# Variants of a minibinder against a bacterial putative zinc protease

The target was a bacterial protein, the putative ATP-dependent zinc protease domain-containing protein.

Target sequence: MNQQNEPKMVIGCDEWCAFPSLNIPAIKARVDSGAKTSSMHAINIVRFSRDDESWVSFEVHPLQKNRKVTVHCEAQLVDQRVIKSSSGDKESRPVIRVPLSLGGVSWEAEVTLTNRDSMGYRMLLGREAMNGRILIDPEGLCLQGDRTKEALKELYPSSK

Starting binder sequence: SKELERLYRAFRRFLKRLNRRFQRALRLYREGKISEKEAIRRLRALMDEGDKRHEELKRKSKKGDPRRKAVGRIFNRLMRDISLGINEIYRENQ

Predicted structure:
């Protein structure tokens, strides 16, 4: 955590993030200050065991406009957490803890995995991942860098 | 001890009941007697019940006990099977 008087990173409401340990070099996240824990839209979510520890395998379509790109991921399951919506609906979700990269900075973040679409976004950035690190510019989009279609094709070569 | 053996035996019985409820929910879905939404709701509730009871078992037993590891493997396999069931339901409705 940033406990010294280091300046916070300014981000827009949308930012390109990465999860290197999941082989996701680019995924666009939307800021969701209403959520404590970040979330990722995933499919084929399967819990399994490795060395007597709980793990989860899943698939991600990291590009909103190119659903043919699929990344197959595995991560250790750190929690199975009940998320309650404002409507009172509850969903039990696996939680993983993985390095998140944004703006040239990397830190460990908890991310819930959900089959539910997040209004077109594959990734929502919650308060826990932002606390102590981030100021949000509500007028900004991709302030830490935008990704061109060509750059995304190089990051995901199978998309060619 | 007798208390630990009773704990592990009770947990194995719980997992058998959980599996029967899982299989029944899948059967009702395949027979068209419950909706996709209801089937997924039930399967996720079973996972939540399983997780809560497994955490209770872990609090009442010690890490490294071979008997705890054995029932943990049964638990993890059931969680995997329920996960696959949920994924199958989603694929059939794509």
């Amino acid at each position: 955590m940033n406990q010294q008087n280091e300046p916070k990173m300014v981000i827009g409401c949308d930012e390109w993030c990465a999860f290197p340990s999941l082989n996701i070099p680019a995924i666009k996240a939307r800021v969701d200050s209403g959520a404590k824990t970040s979330s990722m839209h995933a499919i084929n979510i399967v819990r399994f065991s490795r060395d007597d520890e709980s793990w989860v395998s899943f698939e991600v379509h990291p590009l909103q406009k190119n659903r043919k790109v699929t990344v197959h991921c595995e991560a250790q399951l750190v929690d199975q957490r009940v998320i309650k919506s404002s409507s009172g609906d509850k969903e039990s979700r696996p939680v993983i803890r993985v390095p998140l990269s944004l703006g040239g900075v990397s830190w460990e973040a908890e991310v819930t995995l959900t089959n539910r679409d997040s209004m077109g976004y594959r990734m929502l950035l919650g308060r826990e991942a932002m606390n102590g690190r981030i100021l949000i510019d509500p007028e900004g989009l991709c302030l830490q860098g935008d990704r061109t279609k060509e750059a995304l094709k190089e990051l995901y070569p199978s998309s060619k | 001890s007798k208390e630990l053996e009773r704990l592990y035996r009770a947990f194995r019985r719980f997992l058998k009941r959980l599996n029967r409820r899982f299989q029944r929910a899948l059967r009702l879905y395949r027979e068209g007697k419950i909706s996709e939404k209801e089937a997924i709701r039930r399967l996720r509730a079973l996972m939540d019940e399983g997780d809560k009871r497994h955490e209770e078992l872990k609090r009442k037993s010690k890490k490294g006990d071979p008997r705890r590891k054995a029932v943990g493997r049964i638990f993890n396999r059931l969680m995997r099977d329920i996960s696959l069931g949920i994924n199958e339901i989603y694929r059939e409705n794509q």

The structures and binding effects described here, however plausible, were computed rather than measured.

## Step 1: N87M

In the N87M variant, predicted binding was far weaker than in the reference, meaning the best design so far, here the starting binder. Asn87, on the binder's third helix, had rested against target Asn44 and hydrogen-bonded to the backbone of target Ile45. Methionine has no amide to make that bond, a plausible cause of the loss, although the variant could not be placed reliably on the target.

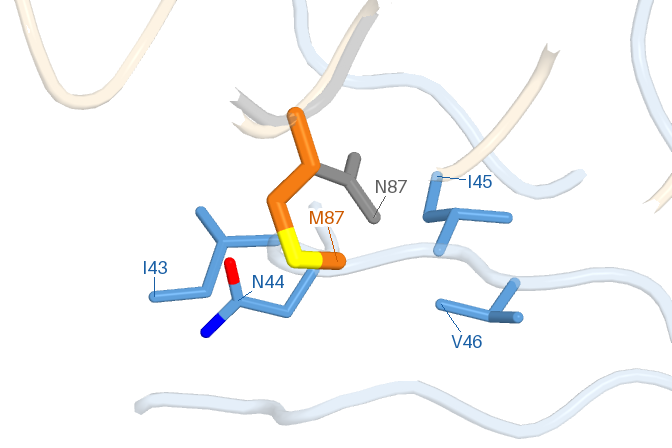
N87M laid onto the reference pose near target Ile43, Asn44, Ile45 and Val46, with the old side chain gray, the new one orange and target residues blue. The close-ups each come from a single predicted structure, whose polar contacts are dashed; the discussion ignores those that don't recur across predictions.

## Step 2: N87Q

For N87Q, the computed verdict was far worse, and the binding mode was uncertain. Glutamine keeps the amide of asparagine but carries it one carbon farther out. An amide alone was therefore not enough, suggesting that the bond to the target's Ile45 backbone also depended on reach.

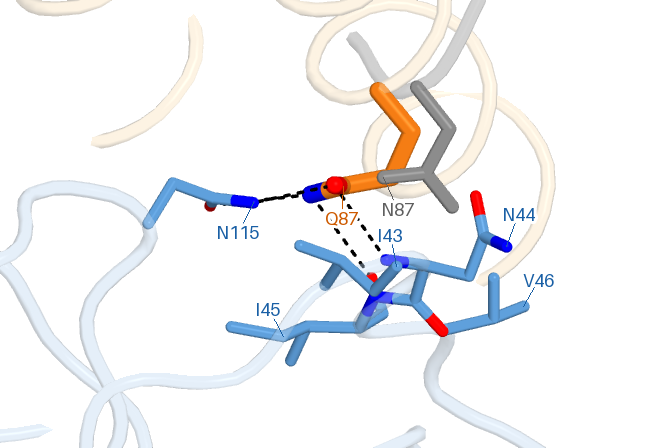
N87Q beside target Ile43, Asn44, Ile45, Val46 and Asn115.

## Step 3: M79S

Where M79S was made, predicted affinity fell sharply. Met79, on the binder's third helix, had lain against target Arg47, whose long side chain offers a hydrocarbon surface as well as a charge. Serine was probably too short and polar to cover it, though no dependable structure emerged to confirm this.

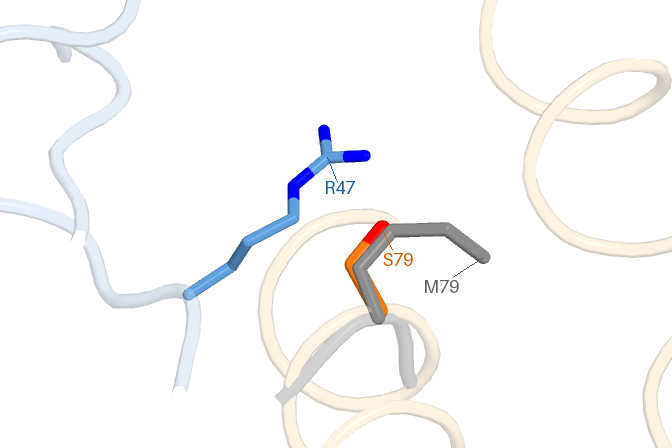
M79S beside target Arg47.

## Step 4: N87Y

The N87Y variant was predicted to hold the target far more weakly than the reference. Its placement was unresolved, but a bulky ring seemed unlikely to reproduce the close approach of binder Asn87 to the target's Ile45 backbone. Methionine, glutamine and tyrosine are all longer than asparagine, consistent with a site suited to a short polar group.

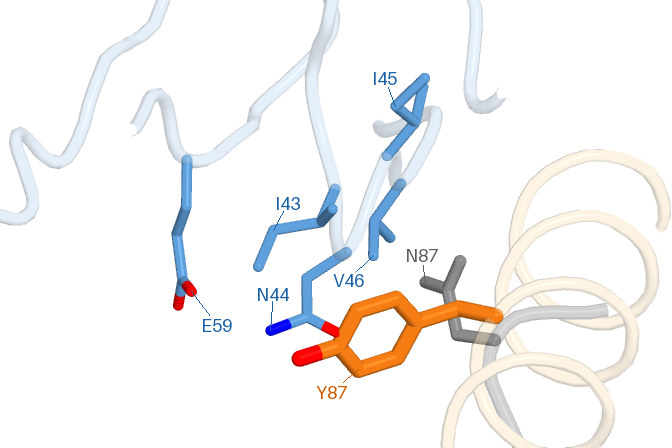
N87Y laid onto the reference pose near target Ile43, Asn44, Ile45, Val46 and Glu59.

## Step 5: D51H

For D51H, the prediction was much worse. Asp51, on the binder's second helix, had formed a salt bridge with target Arg47 and touched target Gln80. Histidine is larger and lacks the negative charge, so loss of the bridge was a likely explanation. The modelled complex was too uncertain to reveal any new contacts.

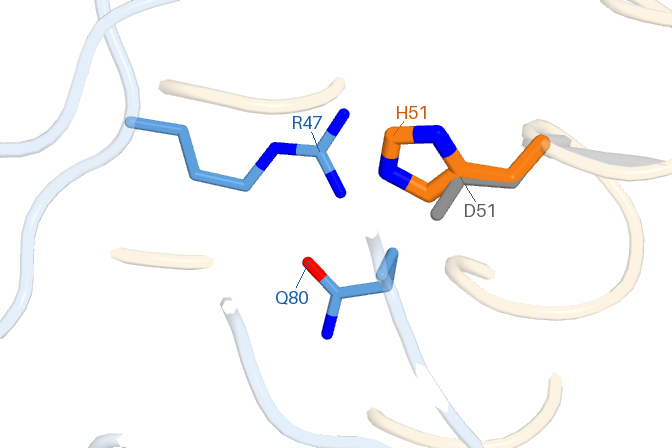
D51H laid onto the reference pose near target Arg47 and Gln80.

## Step 6: M47F

With M47F, expected affinity dropped steeply. Met47, on the binder's second helix, had also leaned on target Arg47. A flexible methionine can adapt to a neighbor in ways that a rigid ring cannot, so phenylalanine may have crowded the site, but the variant gave no trustworthy pose in which to check.

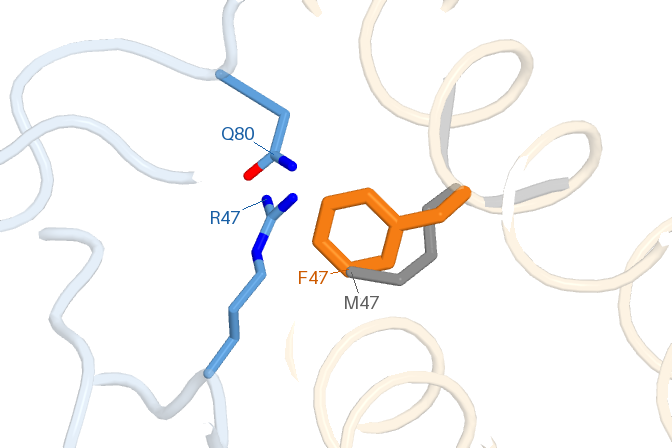
M47F laid onto the reference pose near target Arg47 and Gln80.

## Step 7: N87M/Y90T

In the N87M/Y90T variant, modelled binding was far weaker than in the reference, with no well-defined complex. The edits removed both the binder's Asn87 amide and its Tyr90 ring, which had met target Asn115 from one turn farther along the third helix. Since N87M alone had already been very damaging, the effect of Y90T could not be judged.

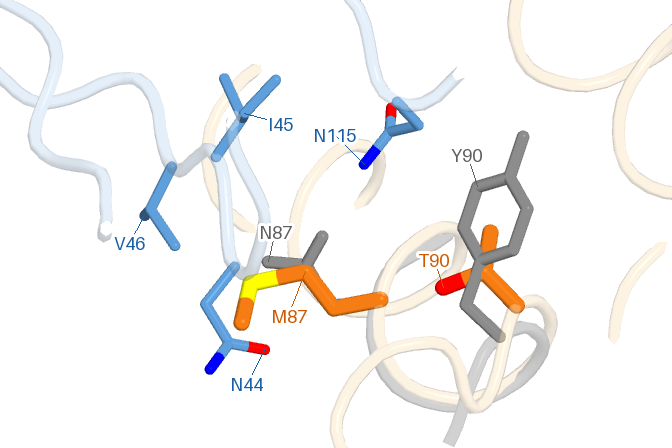
N87M/Y90T laid onto the reference pose near target Asn44, Ile45, Val46 and Asn115.

## Step 8: R44Q/R80Y

For R44Q/R80Y, the computed call was worse. Arg44, on the binder's second helix, had made a salt bridge with target Glu91 and a hydrogen bond with target Asn115, while lying near the like charge of target Arg116. Binder Arg80, on the third helix, had rested against target Arg47. With two positive charges removed together and no reliable pose, this step alone could not assign the loss to either edit.

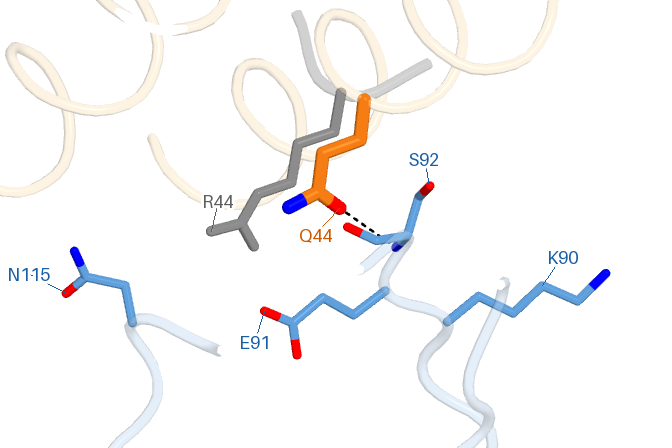
R44Q beside target Lys90, Glu91, Ser92 and Asn115.

## Step 9: S83D

Where S83D was made, predicted affinity declined greatly. Ser83, on the binder's third helix, had sat against target Val46 and hydrogen-bonded to the backbone of target Arg47. Aspartate is larger and costly to strip of water, which may have suited such a close approach to a strand poorly. The variant's own contacts remained uncertain.

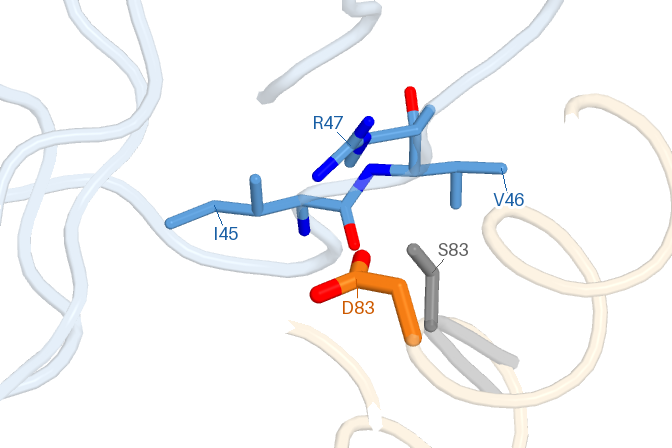
S83D laid onto the reference pose near target Ile45, Val46 and Arg47.

## Step 10: R44Q

In the R44Q variant, predicted binding was far stronger than in the starting design, and it became the reference. Binder Gln44 gave up the arginine's contacts and instead settled against target Ser92, hydrogen-bonding to its backbone. Binder Asp48 also gained a hydrogen bond to that serine. Elsewhere, binder Asp51, Arg73 and Asn76 lost contacts with target Gln80, Asp52 and Ser54, respectively.

The new bonds and relief from repulsion by target Arg116 apparently outweighed these losses, showing how a salt bridge can be worth surrendering when a like charge lies nearby. The result also implicated R80Y in the decline at step 8.

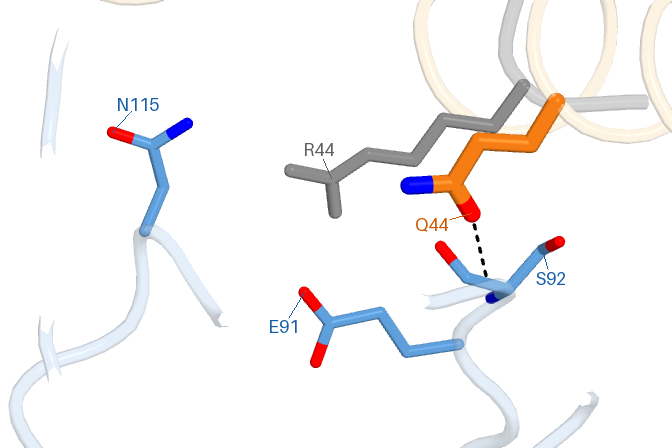
R44Q beside target Glu91, Ser92 and Asn115.

## Step 11: N76F

For N76F, the prediction was better, and the edit joined R44Q in the reference. Asn76, on the binder's third helix, had touched and hydrogen-bonded to target Ser49. Phenylalanine lost that bond but spread across target Ser49, Asp52, Glu53 and Ser54, and this broader coverage probably helped despite the polar surface. Binder Asp51 regained target Gln80 and binder Ser83 now nestled against target Arg47, while binder Asp48 lost its bond to target Ser92.

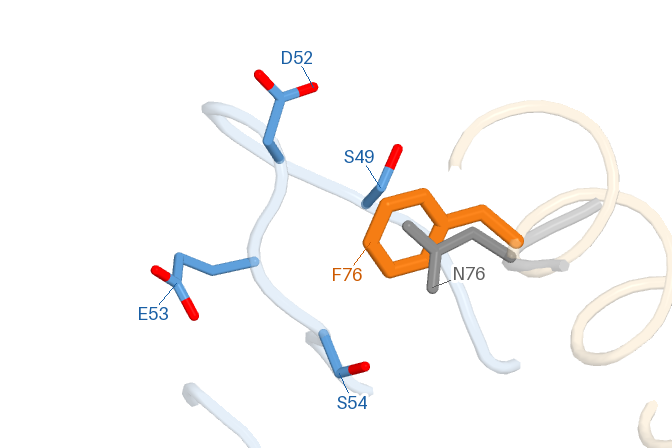
N76F beside target Ser49, Asp52, Glu53 and Ser54.

## Step 12: S83D

When S83D was made in this reference, computed affinity again fell heavily. Binder Asp83 still touched target Val46 and bonded to the Arg47 backbone, but no longer packed against that arginine. Binder Phe76 exchanged target Asp52 and Glu53 for Phe48, and binder Asp51 lost target Gln80. New polar links from binder Asp48 and Arg68 to target Ser92 and Asp52, respectively, did not compensate. Accommodating the larger, charged group seemed to disturb the surrounding fit.

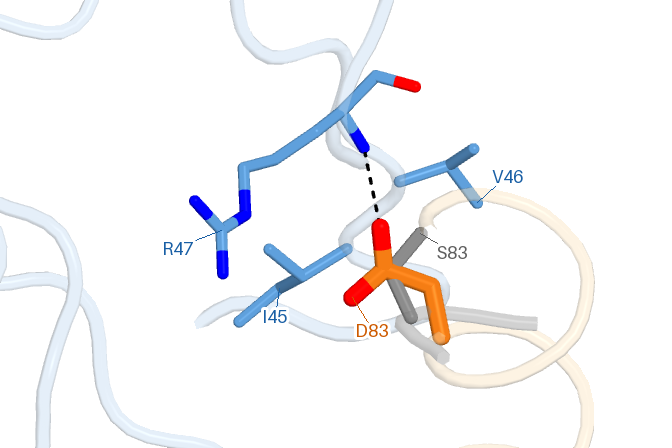
S83D beside target Ile45, Val46 and Arg47.

## Step 13: D51W

The D51W variant was modelled as binding far more weakly than the reference. Binder Trp51 kept neither the salt bridge to target Arg47 nor the contact with target Gln80, and found no lasting partner. The binder shifted, and its Ser83 stopped packing against target Arg47. As with histidine, the missing charge and added bulk were plausible causes.

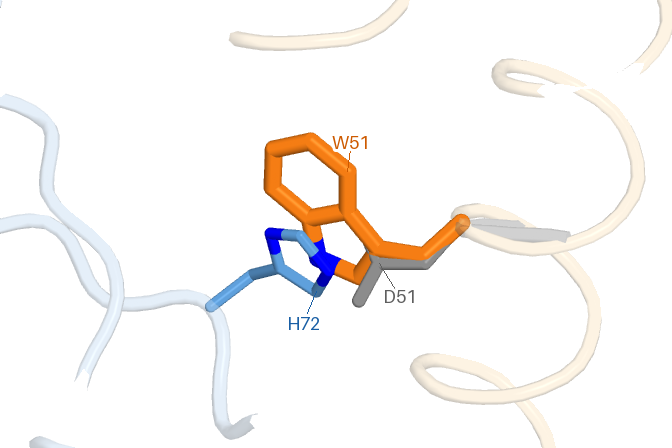
D51W near target His72, with the reference binder laid onto the variant's pose.

## Step 14: Y90L

For Y90L, the computed verdict was no appreciable difference, and the reference kept tyrosine. Binder Leu90 lay against target Asn115 as the ring had, although binder Asp51 lost touch with target Gln80. Neither aromaticity nor a hydroxyl appeared essential at this position.

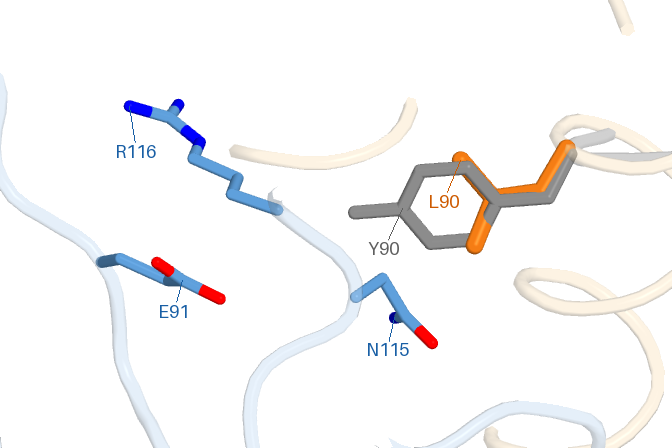
Y90L beside target Glu91, Asn115 and Arg116.

## Step 15: K37I

Where K37I was made, predicted affinity was roughly preserved, and the edit was not carried forward. Lys37, on the binder's second helix, had formed a salt bridge with target Asp89, whereas isoleucine made no persistent contact. The bridge seemed to contribute little, as often happens when water competes for both charges.

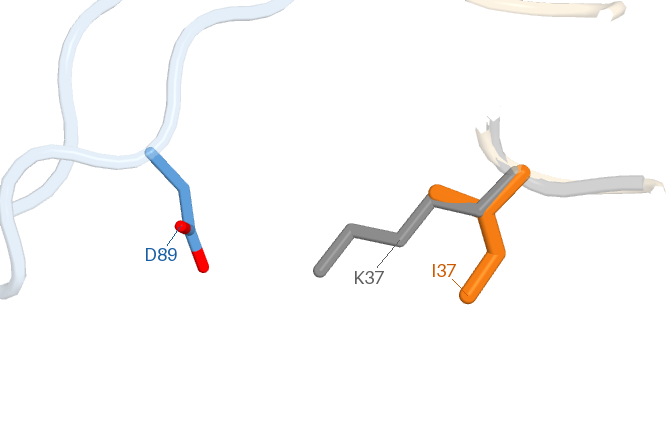
K37I beside target Asp89.

## Step 16: D51P

In the D51P variant, expected binding was weaker than in the reference. Binder Pro51 still touched target Gln80 but could not form the bridge to target Arg47. Binder Gln44 and Ser83 lost their packing against target Ser92 and Arg47, respectively, while binder Asp48 reached target Val82. The lost charge again offered an explanation, perhaps with helix strain from proline. The contacts did not clearly explain why the penalty was milder than for histidine or tryptophan.

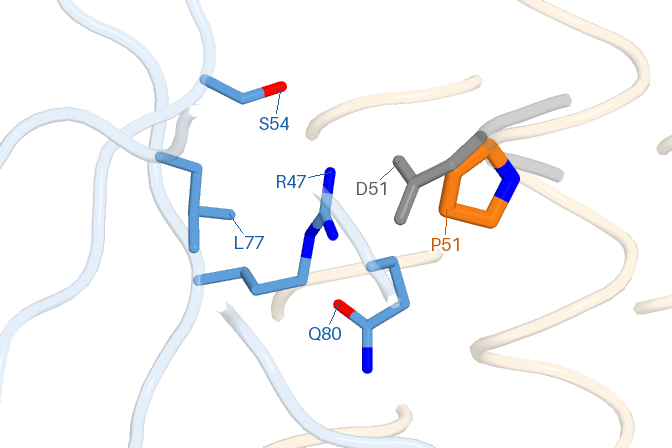
D51P beside target Arg47, Ser54, Leu77 and Gln80.

## Step 17: R41F/A45L

For R41F/A45L, the prediction was better, and both edits entered the reference. Neither Arg41 nor Ala45, on the binder's second helix, had engaged the target consistently. Binder Phe41 now lay against target Lys90 and Glu91, while binder Leu45 only grazed target Val82 and Ser92. Binder Asp51 lost its contact with target Gln80. Added nonpolar coverage of these strands probably helped, but neither edit was tested alone.

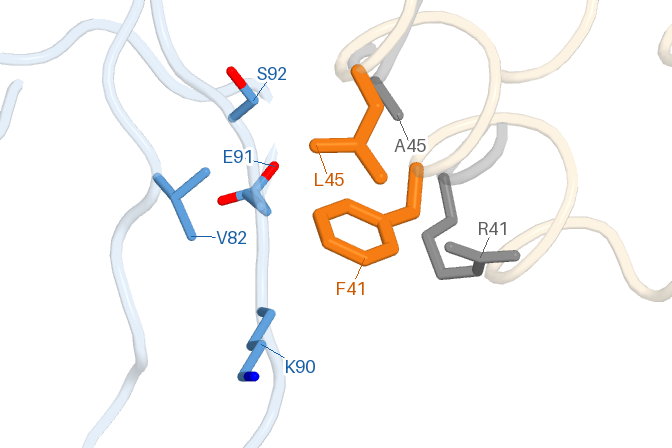
R41F/A45L beside target Val82, Lys90, Glu91 and Ser92.

## The R41F/R44Q/A45L/N76F design

The best design overall carried R41F/R44Q/A45L/N76F. It was predicted to bind far better than the starting binder, with a confidently modelled interface.

Final binder sequence: SKELERLYRAFRRFLKRLNRRFQRALRLYREGKISEKEAIFRLQLLMDEGDKRHEELKRKSKKGDPRRKAVGRIFFRLMRDISLGINEIYRENQ

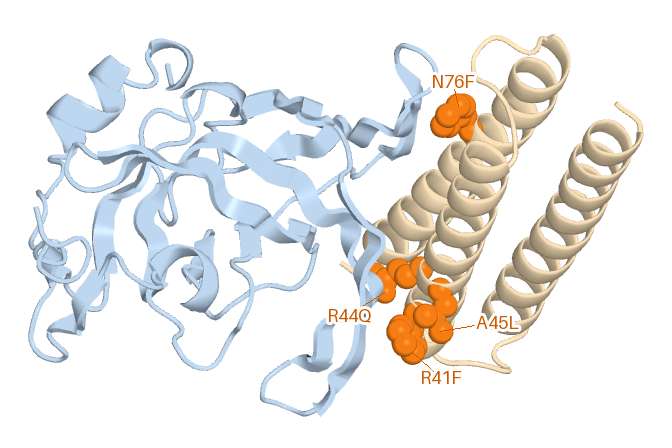
The whole final complex, with the target pale blue, the binder pale orange and the R41F/R44Q/A45L/N76F side chains as orange spheres.

## What the predictions favored

The predictions favored a close fit to the target stretch from Asn44 to Arg47. On the binder, this meant short polar side chains, Ser83 and Asn87, bonding to the target backbone, a negative Asp51 pairing with target Arg47, and flexible Met79 and Met47, which finally lay against target Arg47 and Gln80, respectively. Binder Leu84 touched target Val46 but was never varied.

Around this center, the models preferred a neutral Gln44 bonding to target Glu91 and Ser92, an aromatic Phe76 covering target Ser49 and Asp52 to Ser54, and the nonpolar binder pair Phe41 and Leu45. Binder positions 37 and 90 were more tolerant, accepting isoleucine and leucine, respectively.

The binder changes predicted to weaken binding, and so to be avoided, were longer side chains at 87, aspartate at 83, replacement of the acid at 51, serine at 79, phenylalanine at 47, a return to arginine at 44 and, by inference, tyrosine at 80.